# Designing a minibinder for the sarcosine oxidase gamma subunit

An arginine on a strand of the target stands out at this site, meeting a glutamate, an aspartate and a tyrosine from the starting binder. The target is the gamma subunit of heterotetrameric sarcosine oxidase from Eilatimonas milleporae, and the binder is a helical protein of 92 residues.

Target sequence: MQPDMQAQLGLGALSMTDGCVSKKPGCLLRQRPDLGLLAVQGDAGDAGFQASFERLFAVMPPDAGQVADSGPLSIARVARCEYLICGRHAHIADLKAREHTSRGDVSCWILDITHGQAIFDLEGHRAHDILAASCGLDMRLGAFPVASATRTRFAHIPAYIERRGLEGFRLVVERPLAVYIRDWIETGMDALR

Starting binder: MYFYDEEDLKYYQKYKKVYKMALEILYNFFSEEDVKEIEELMKKTKSEDELFNFLFSFVRDYADEKGLSEERKDELADAFLDLKLASDNIDF

Co-folded model of the target and the binder:
Amino acid sequence: MQPDMQAQLGLGALSMTDGCVSKKPGCLLRQRPDLGLLAVQGDAGDAGFQASFERLFAVMPPDAGQVADSGPLSIARVARCEYLICGRHAHIADLKAREHTSRGDVSCWILDITHGQAIFDLEGHRAHDILAASCGLDMRLGAFPVASATRTRFAHIPAYIERRGLEGFRLVVERPLAVYIRDWIETGMDALR
Amino acid sequence: MYFYDEEDLKYYQKYKKVYKMALEILYNFFSEEDVKEIEELMKKTKSEDELFNFLFSFVRDYADEKGLSEERKDELADAFLDLKLASDNIDF
């Protein structure tokens, strides 16, 4: 009992207890508390923004609905002037520190939104069917290829959905909706058998 | 190879452990010679993410080419899902 005191009191409660995992044949749902998120605003047509973006992320801003990889980071364009960067917490912290020391950049606004969001990965050959049942987006591979991402409505709430592989998807929702989305997906996993 | 912080090194070492576990799974489904052929591509991965992307894409195609039944392909895919779950419990 005493040896677990710190685990019982500390990390799970402080993290808002994001470690949910559910597995059924053909699908695995994992919440990803090990990942952080940055929201980036800027106009891809602005040369100052382009220069700042390339300096920070080492890639050109991706096109709408596309995801670029920059080492351990994934970088999605989710709207005309909005980007979502996902990576491990240490890399997110490093990017924030480098942006902070780059004072004078007028075209790039970065906000750490990790605390307000919940990240889920749904993987396996049944993942598509689970998501498609509650989303109007055509998520078949031909219509939503690997390295595609969008904001859409899933299960009646706003969600970011990214295709990470042939049978793998990432969802990001506002943290107060995390339990709702987990329960929704788990119900879908149970219904498919 | 340069690691810019200690966390990157810990994740690379975790990937190395998961890589070995993935090989054990492959030996349960393929011959030794087939596993050697798979590993020629698998060893080019550099992270846990790249490894699992390889396993979920390449292995499905490879299993088809080798004539594994749908049931065996499902068992293989589920073994890799179990591996991904197990990797979450590896301590640093």

That arginine, target R88, forms salt bridges with E7 and D8 of binder helix 1, while Y11 rests against it. On helix 3, binder D49 and R60 pair with target R164 and E167. Helix 4 lays L81 and L85 against a patch that includes target V21 and L28, flanked by more charge pairs.

All structures and binding outcomes here are computational predictions, not measurements. Each trial makes one or more replacements in the template, the best binder so far, and its computed outcome is relative to that template.

Trial 1. Q: What does adding a hydroxyl with F56→Y do on helix 3? A: The calculation is indifferent, and the template stays. Binder F56 only grazes target E123, whereas tyrosine hydrogen-bonds to it and lies against both E123 and E167. Binder K84 meanwhile loses its packing with target E123, so the gain and loss may cancel.

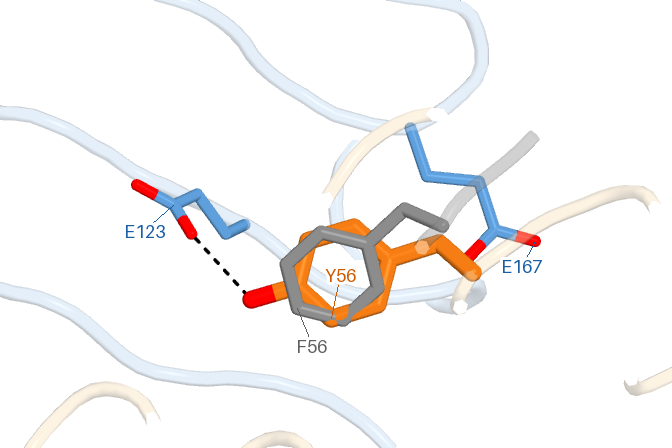
F56→Y beside target E123 and E167, with the old side chain in gray, the new one in orange and target residues in blue. Dashes in these pictures mark polar contacts in a single prediction; the text counts only contacts that most of the models share.

Trial 2. Q: How does D8→N, which neutralizes an acid on helix 1, fare? A: It is strongly disfavored by the calculation. Binder D8 has a salt bridge to target R88 and a hydrogen bond to H91, and the variant cannot be placed reliably on the target. Asparagine is about the same size as aspartate, which suggests that the charge matters in this arrangement.

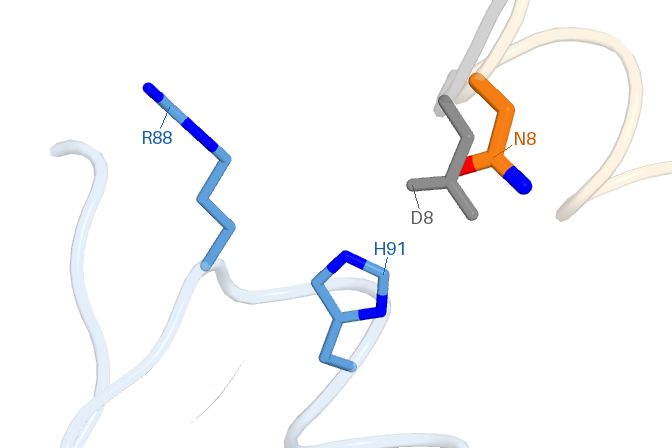
D8→N with target R88 and H91.

Trial 3. Q: What follows when F56→T trades the helix 3 ring for a small polar side chain? A: The replacement is computed to be favorable and enters the template. Where phenylalanine brushes target E123, threonine brushes L166 and E167. Such faint contacts do not explain the gain, though the ring appears dispensable.

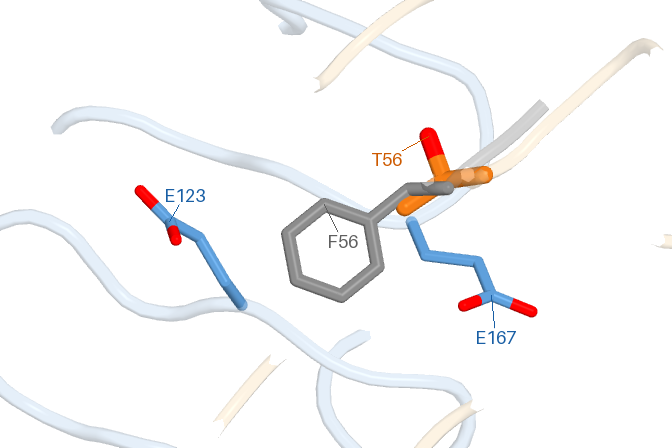
F56→T near target E123 and E167.

Trial 4. Q: What comes of removing a helix 1 hydroxyl with Y11→F? A: The calculation strongly disfavors it, so Y11 stays. Either ring rests against target R88, but with phenylalanine, binder S57 loses its contact with target L166. The hydroxyl may help set how the binder sits, although the local contacts do not account for so large a penalty.

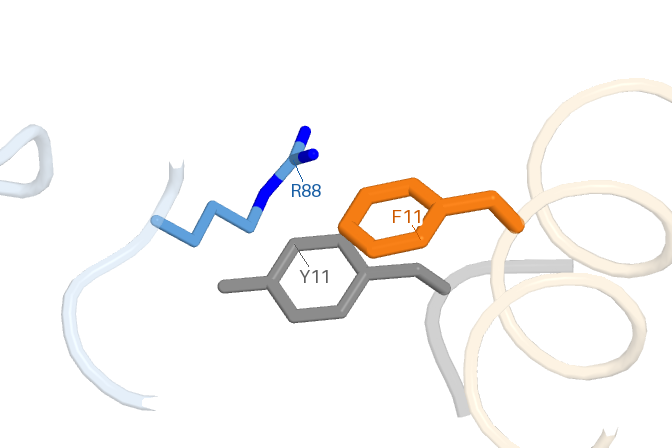
Y11→F beside target R88.

Trial 5. Q: How does E7→M + K84→F, making charged residues on helices 1 and 4 nonpolar, turn out? A: The pair is computed to be highly unfavorable. In the template, binder E7 pairs with target R88, while binder K84 lies along target L28, R30 and E123 and forms a salt bridge with E123. The variant has no dependable bound arrangement. Neither new side chain can form a salt bridge, a plausible cause, but this trial cannot apportion the blame.

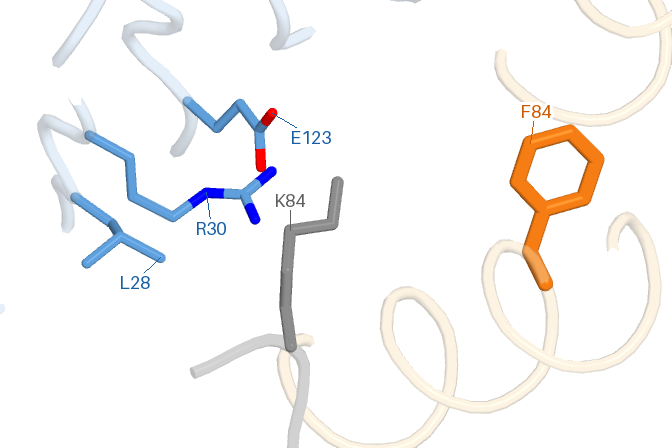
K84→F with target L28, R30 and E123, the variant overlaid on the earlier design's pose.

Trial 6. Q: What does E7→M do alone? A: It is disfavored by the calculation, though less than the pair. Methionine exchanges the salt bridge to target R88 for nonpolar contact with A90, and the binder shifts. That contact seems a poor substitute for charge pairing. The milder penalty also suggests that K84→F adds harm when the two are combined.

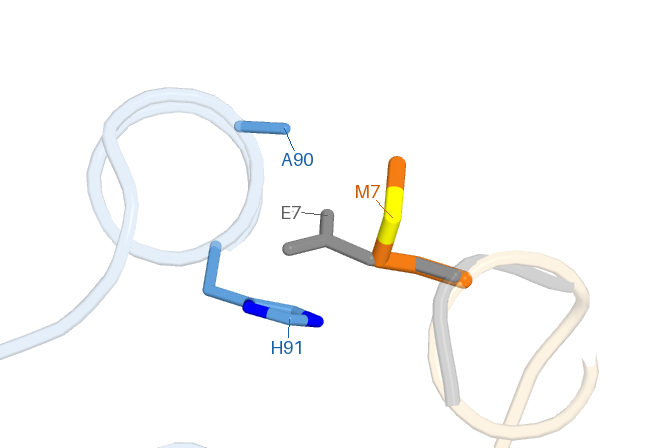
E7→M near target A90 and H91, with the old binder overlaid on the new pose.

Trial 7. Q: What happens when E50→R reverses a charge on helix 3? A: The reversal is computed to be unfavorable and is dropped. Binder E50 has no stable partner on the target, and arginine only skims target D69, forming no salt bridge. Elsewhere, binder Y4 loses its packing against target D94, which may contribute.

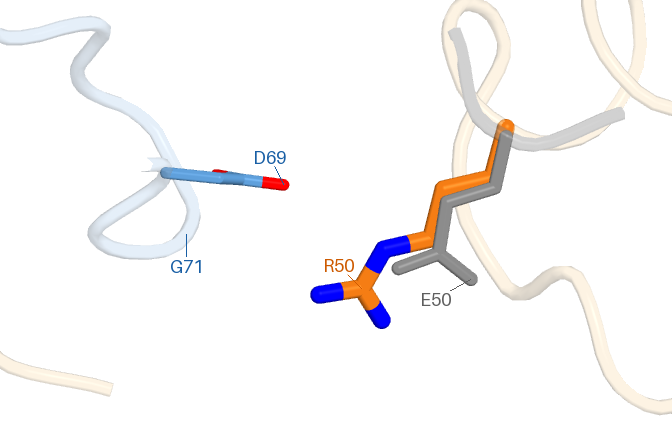
E50→R with target D69 and G71.

Trial 8. Q: What is the effect of shortening a helix 1 acid with E7→D? A: It is computed to be about neutral, and E7 remains. Aspartate keeps the salt bridge to target R88 and adds contact with A90, while binder Y4 and S57 part from target D94 and L166. Charge appears to count for more than length here.

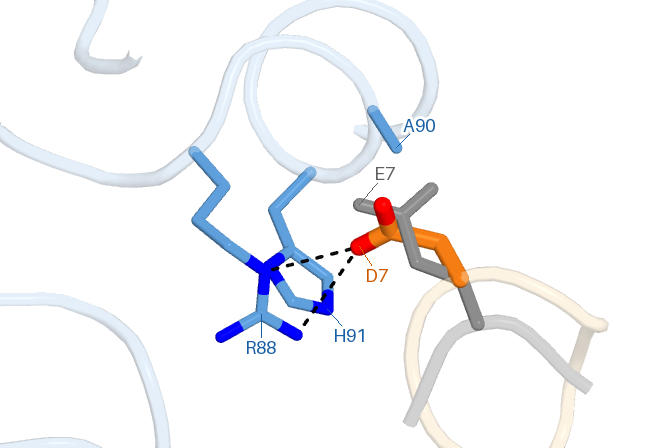
E7→D among target R88, A90 and H91.

Trial 9. Q: And what of E7→S, small and polar, at the same position? A: The calculation disfavors it. The salt bridge to target R88 disappears, and serine finds no lasting contact in its place. Taken with methionine and aspartate, this points to a preference for negative charge at binder position 7 in this template.

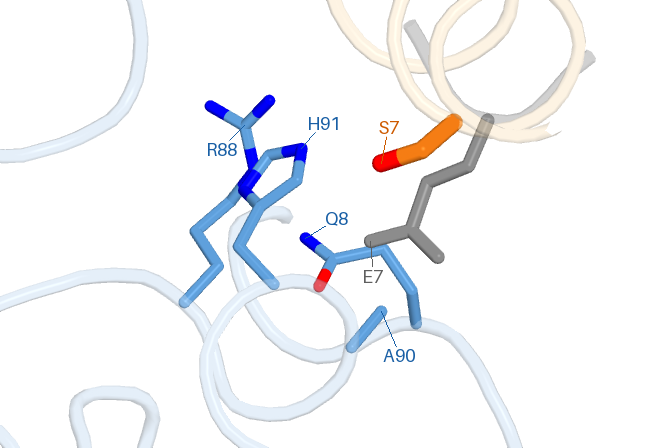
E7→S with target Q8, R88, A90 and H91.

Trial 10. Q: How does the combination D8→N + E50→R behave? A: It is computed to be unfavorable. Binder N8 keeps neither of the aspartate's links to target R88 and H91, and binder R50, at a previously unengaged position, merely grazes target D69. Binder E7 also loses its bridge to R88. The penalty is smaller than for D8→N in trial 2, but the template differs, so this does not demonstrate a rescue by arginine.

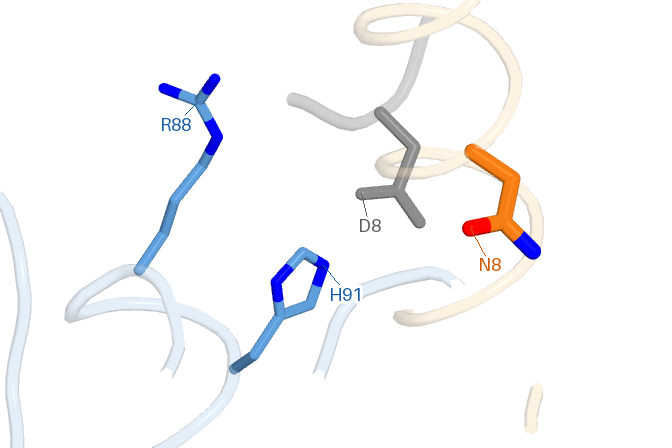
D8→N beside target R88 and H91.

Trial 11. Q: What if the neighboring acids trade places, as E7→D + D8→E? A: The swap is strongly disfavored by the calculation. The binder moves and both salt bridges to target R88 vanish. Binder D7 just reaches target A90, and binder E8 holds nothing steadily, giving up the bond to target H91. Since E7→D alone is tolerated, the longer acid at position 8 is the likely difficulty, at least beside D7. Preserving net charge does not preserve geometry.

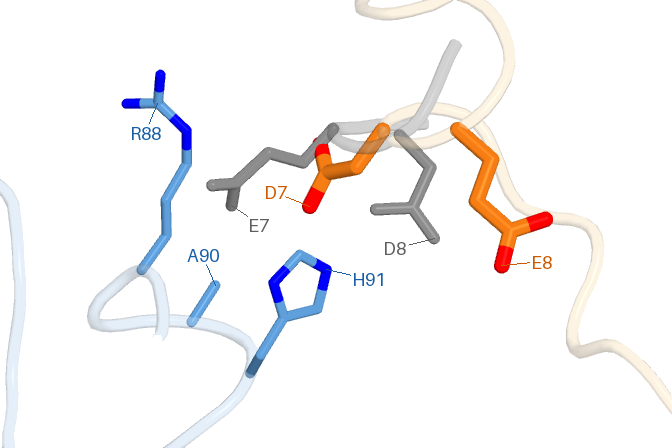
E7→D + D8→E with target R88, A90 and H91.

Trial 12. Q: How does helix 4 respond to K84→H + D88→N? A: The pair is computed to be unfavorable and is set aside. Histidine keeps the packing against target L28, R30 and E123 and hydrogen-bonds to the latter two, but lacks lysine's salt bridge. Binder N88 gives up the bridge to target R30, only brushing it and V21. Binder L85 gains contact with target L28, while binder E7 loses its bridge to target R88. The new contacts seem not to repay the lost charge pairs, though neither replacement is tested alone.

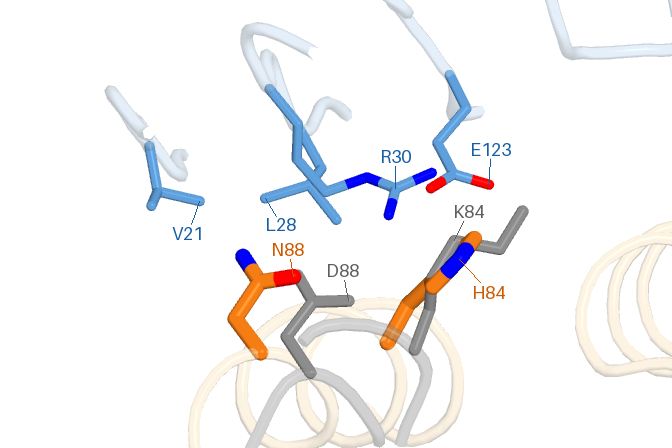
K84→H + D88→N with target V21, L28, R30 and E123.

Trial 13. Q: What results from D49→N + F92→Y, on helix 3 and at the binder's C terminus? A: The calculation favors the pair, and both join the template. Position 49 exchanges a salt bridge with target R164 for a hydrogen bond to D69. Binder F92 has no regular contact, but Y92 lies against target R88 and makes a backbone hydrogen bond with it. As the binder shifts, its E7 and Y11 gain packing with target H91 and G71. In exchange, binder D8 loses target R88 and H91, binder Y4 leaves target D94, and binder K10 nears the like-charged R88. The benefit may come from this whole rearrangement and cannot be assigned to either replacement.

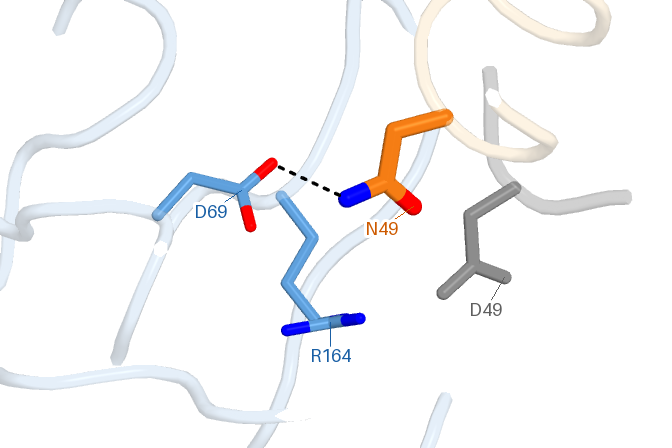
D49→N with target D69 and R164.

Trial 14. Q: What does E50→R do in this shifted template? A: It is again computed to be unfavorable. Neither glutamate nor arginine engages the target consistently, so the contacts leave the result unexplained.

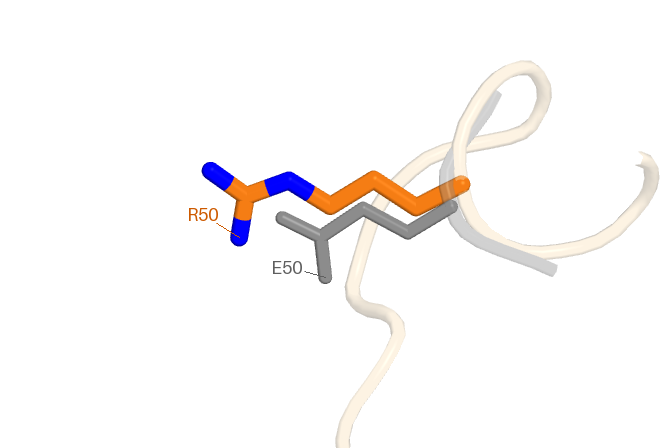
E50→R, with no target residue near enough to draw.

Trial 15. Q: How does K14→Y, putting a ring in place of a positive charge on helix 1, fare? A: It is favored by the calculation and carried into the template. Lysine has no stable contact, and tyrosine only skims target R88, but the binder moves again. Its S47 gains a hydrogen bond to target D69, and its N49 gains one to the backbone of target R164. Binder K10 no longer sits by R88. These changes may outweigh the apparent costs: binder E7 loses its bridge to R88, binder L81 leaves target G26, and binder E50 approaches the like-charged target D69.

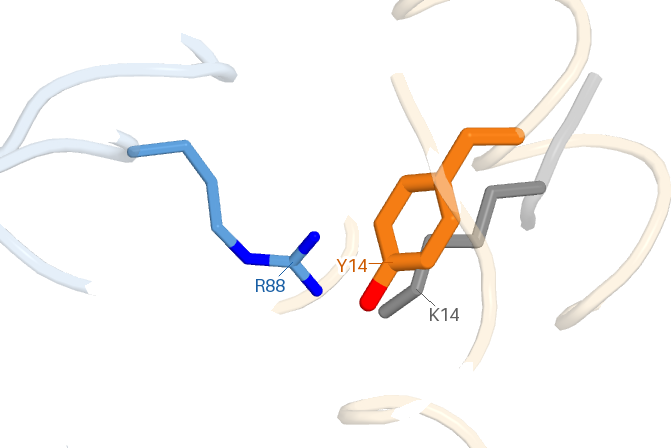
K14→Y near target R88.

Trial 16. Q: What does Y4→F change in the binder's N-terminal loop? A: The computed outcome is essentially level, so Y4 is kept. Tyrosine has no persistent contact in this template, whereas phenylalanine leans on target R98. Binder R60 and L81 also gain packing with target E167 and C27. Added contacts need not improve predicted binding.

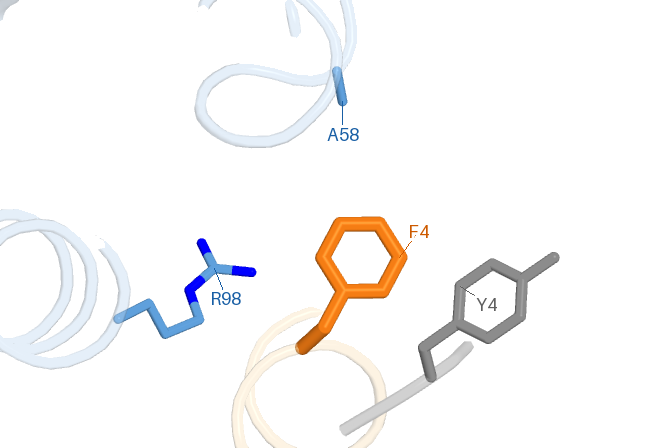
Y4→F with target A58 and R98, the old binder overlaid on the new pose.

Trial 17. Q: How does Y11→F fare now that this helix 1 residue has different neighbors? A: The calculation disfavors it, and the template stands. Both rings lie against target G71 and P72, but only tyrosine can hydrogen-bond to the G71 backbone. Binder S47 and N53 also lose hydrogen bonds to target D69 and the R164 backbone. Binder T56 gains contact with target E167, binder D78 and L81 gain contacts with target K23, and binder E50 leaves D69, apparently without making up the loss. The hydroxyl plausibly helps position the binder.

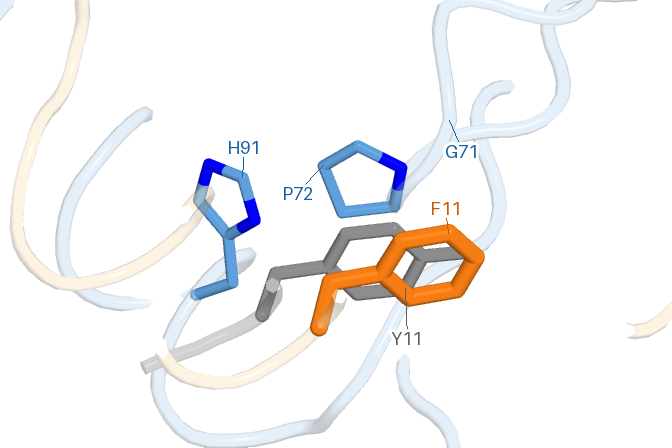
Y11→F beside target G71, P72 and H91.

The best design overall is the template from trial 15, carrying K14→Y + D49→N + F56→T + F92→Y. The calculation strongly favors it over the start, and its interface is predicted with confidence.

Final binder: MYFYDEEDLKYYQYYKKVYKMALEILYNFFSEEDVKEIEELMKKTKSENELFNFLTSFVRDYADEKGLSEERKDELADAFLDLKLASDNIDY

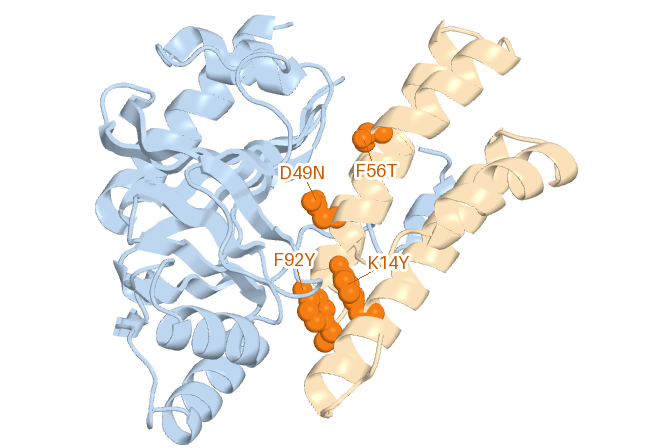
The final complex, with the target in pale blue, the binder in pale orange and side chains that differ from the start as orange spheres.

The predictions favor a binder whose helix 4 offers nonpolar side chains bordered by complementary charges. Binder L81 covers target L28, E123 and G124, and binder L85 covers target V21 and R30. Binder D78 and D82 pair with target K23, K84 with target E123, and D88 with target R30 and R32, while R60 on helix 3 pairs with target E167. Of these binder positions, only 84 and 88 are varied, always in double replacements, and those results favor keeping their charges.

Elsewhere on the binder, the predictions favor tyrosine over phenylalanine at 11 in both arrangements tested, tyrosine at 14, and a small threonine over a ring at 56. They also favor N49 together with Y92, which ends up against target R88 and H91. Small polar side chains at binder 47, 49 and 53 supply hydrogen bonds to target D69 and the R164 backbone.

The calculations argue against arginine at binder position 50, and against neutralizing or swapping the acids at 7 and 8 while they hold target R88. In the final model those salt bridges are gone, and the binder meets that arginine mainly through the ring of Y92 and backbone hydrogen bonds from S87 and I90.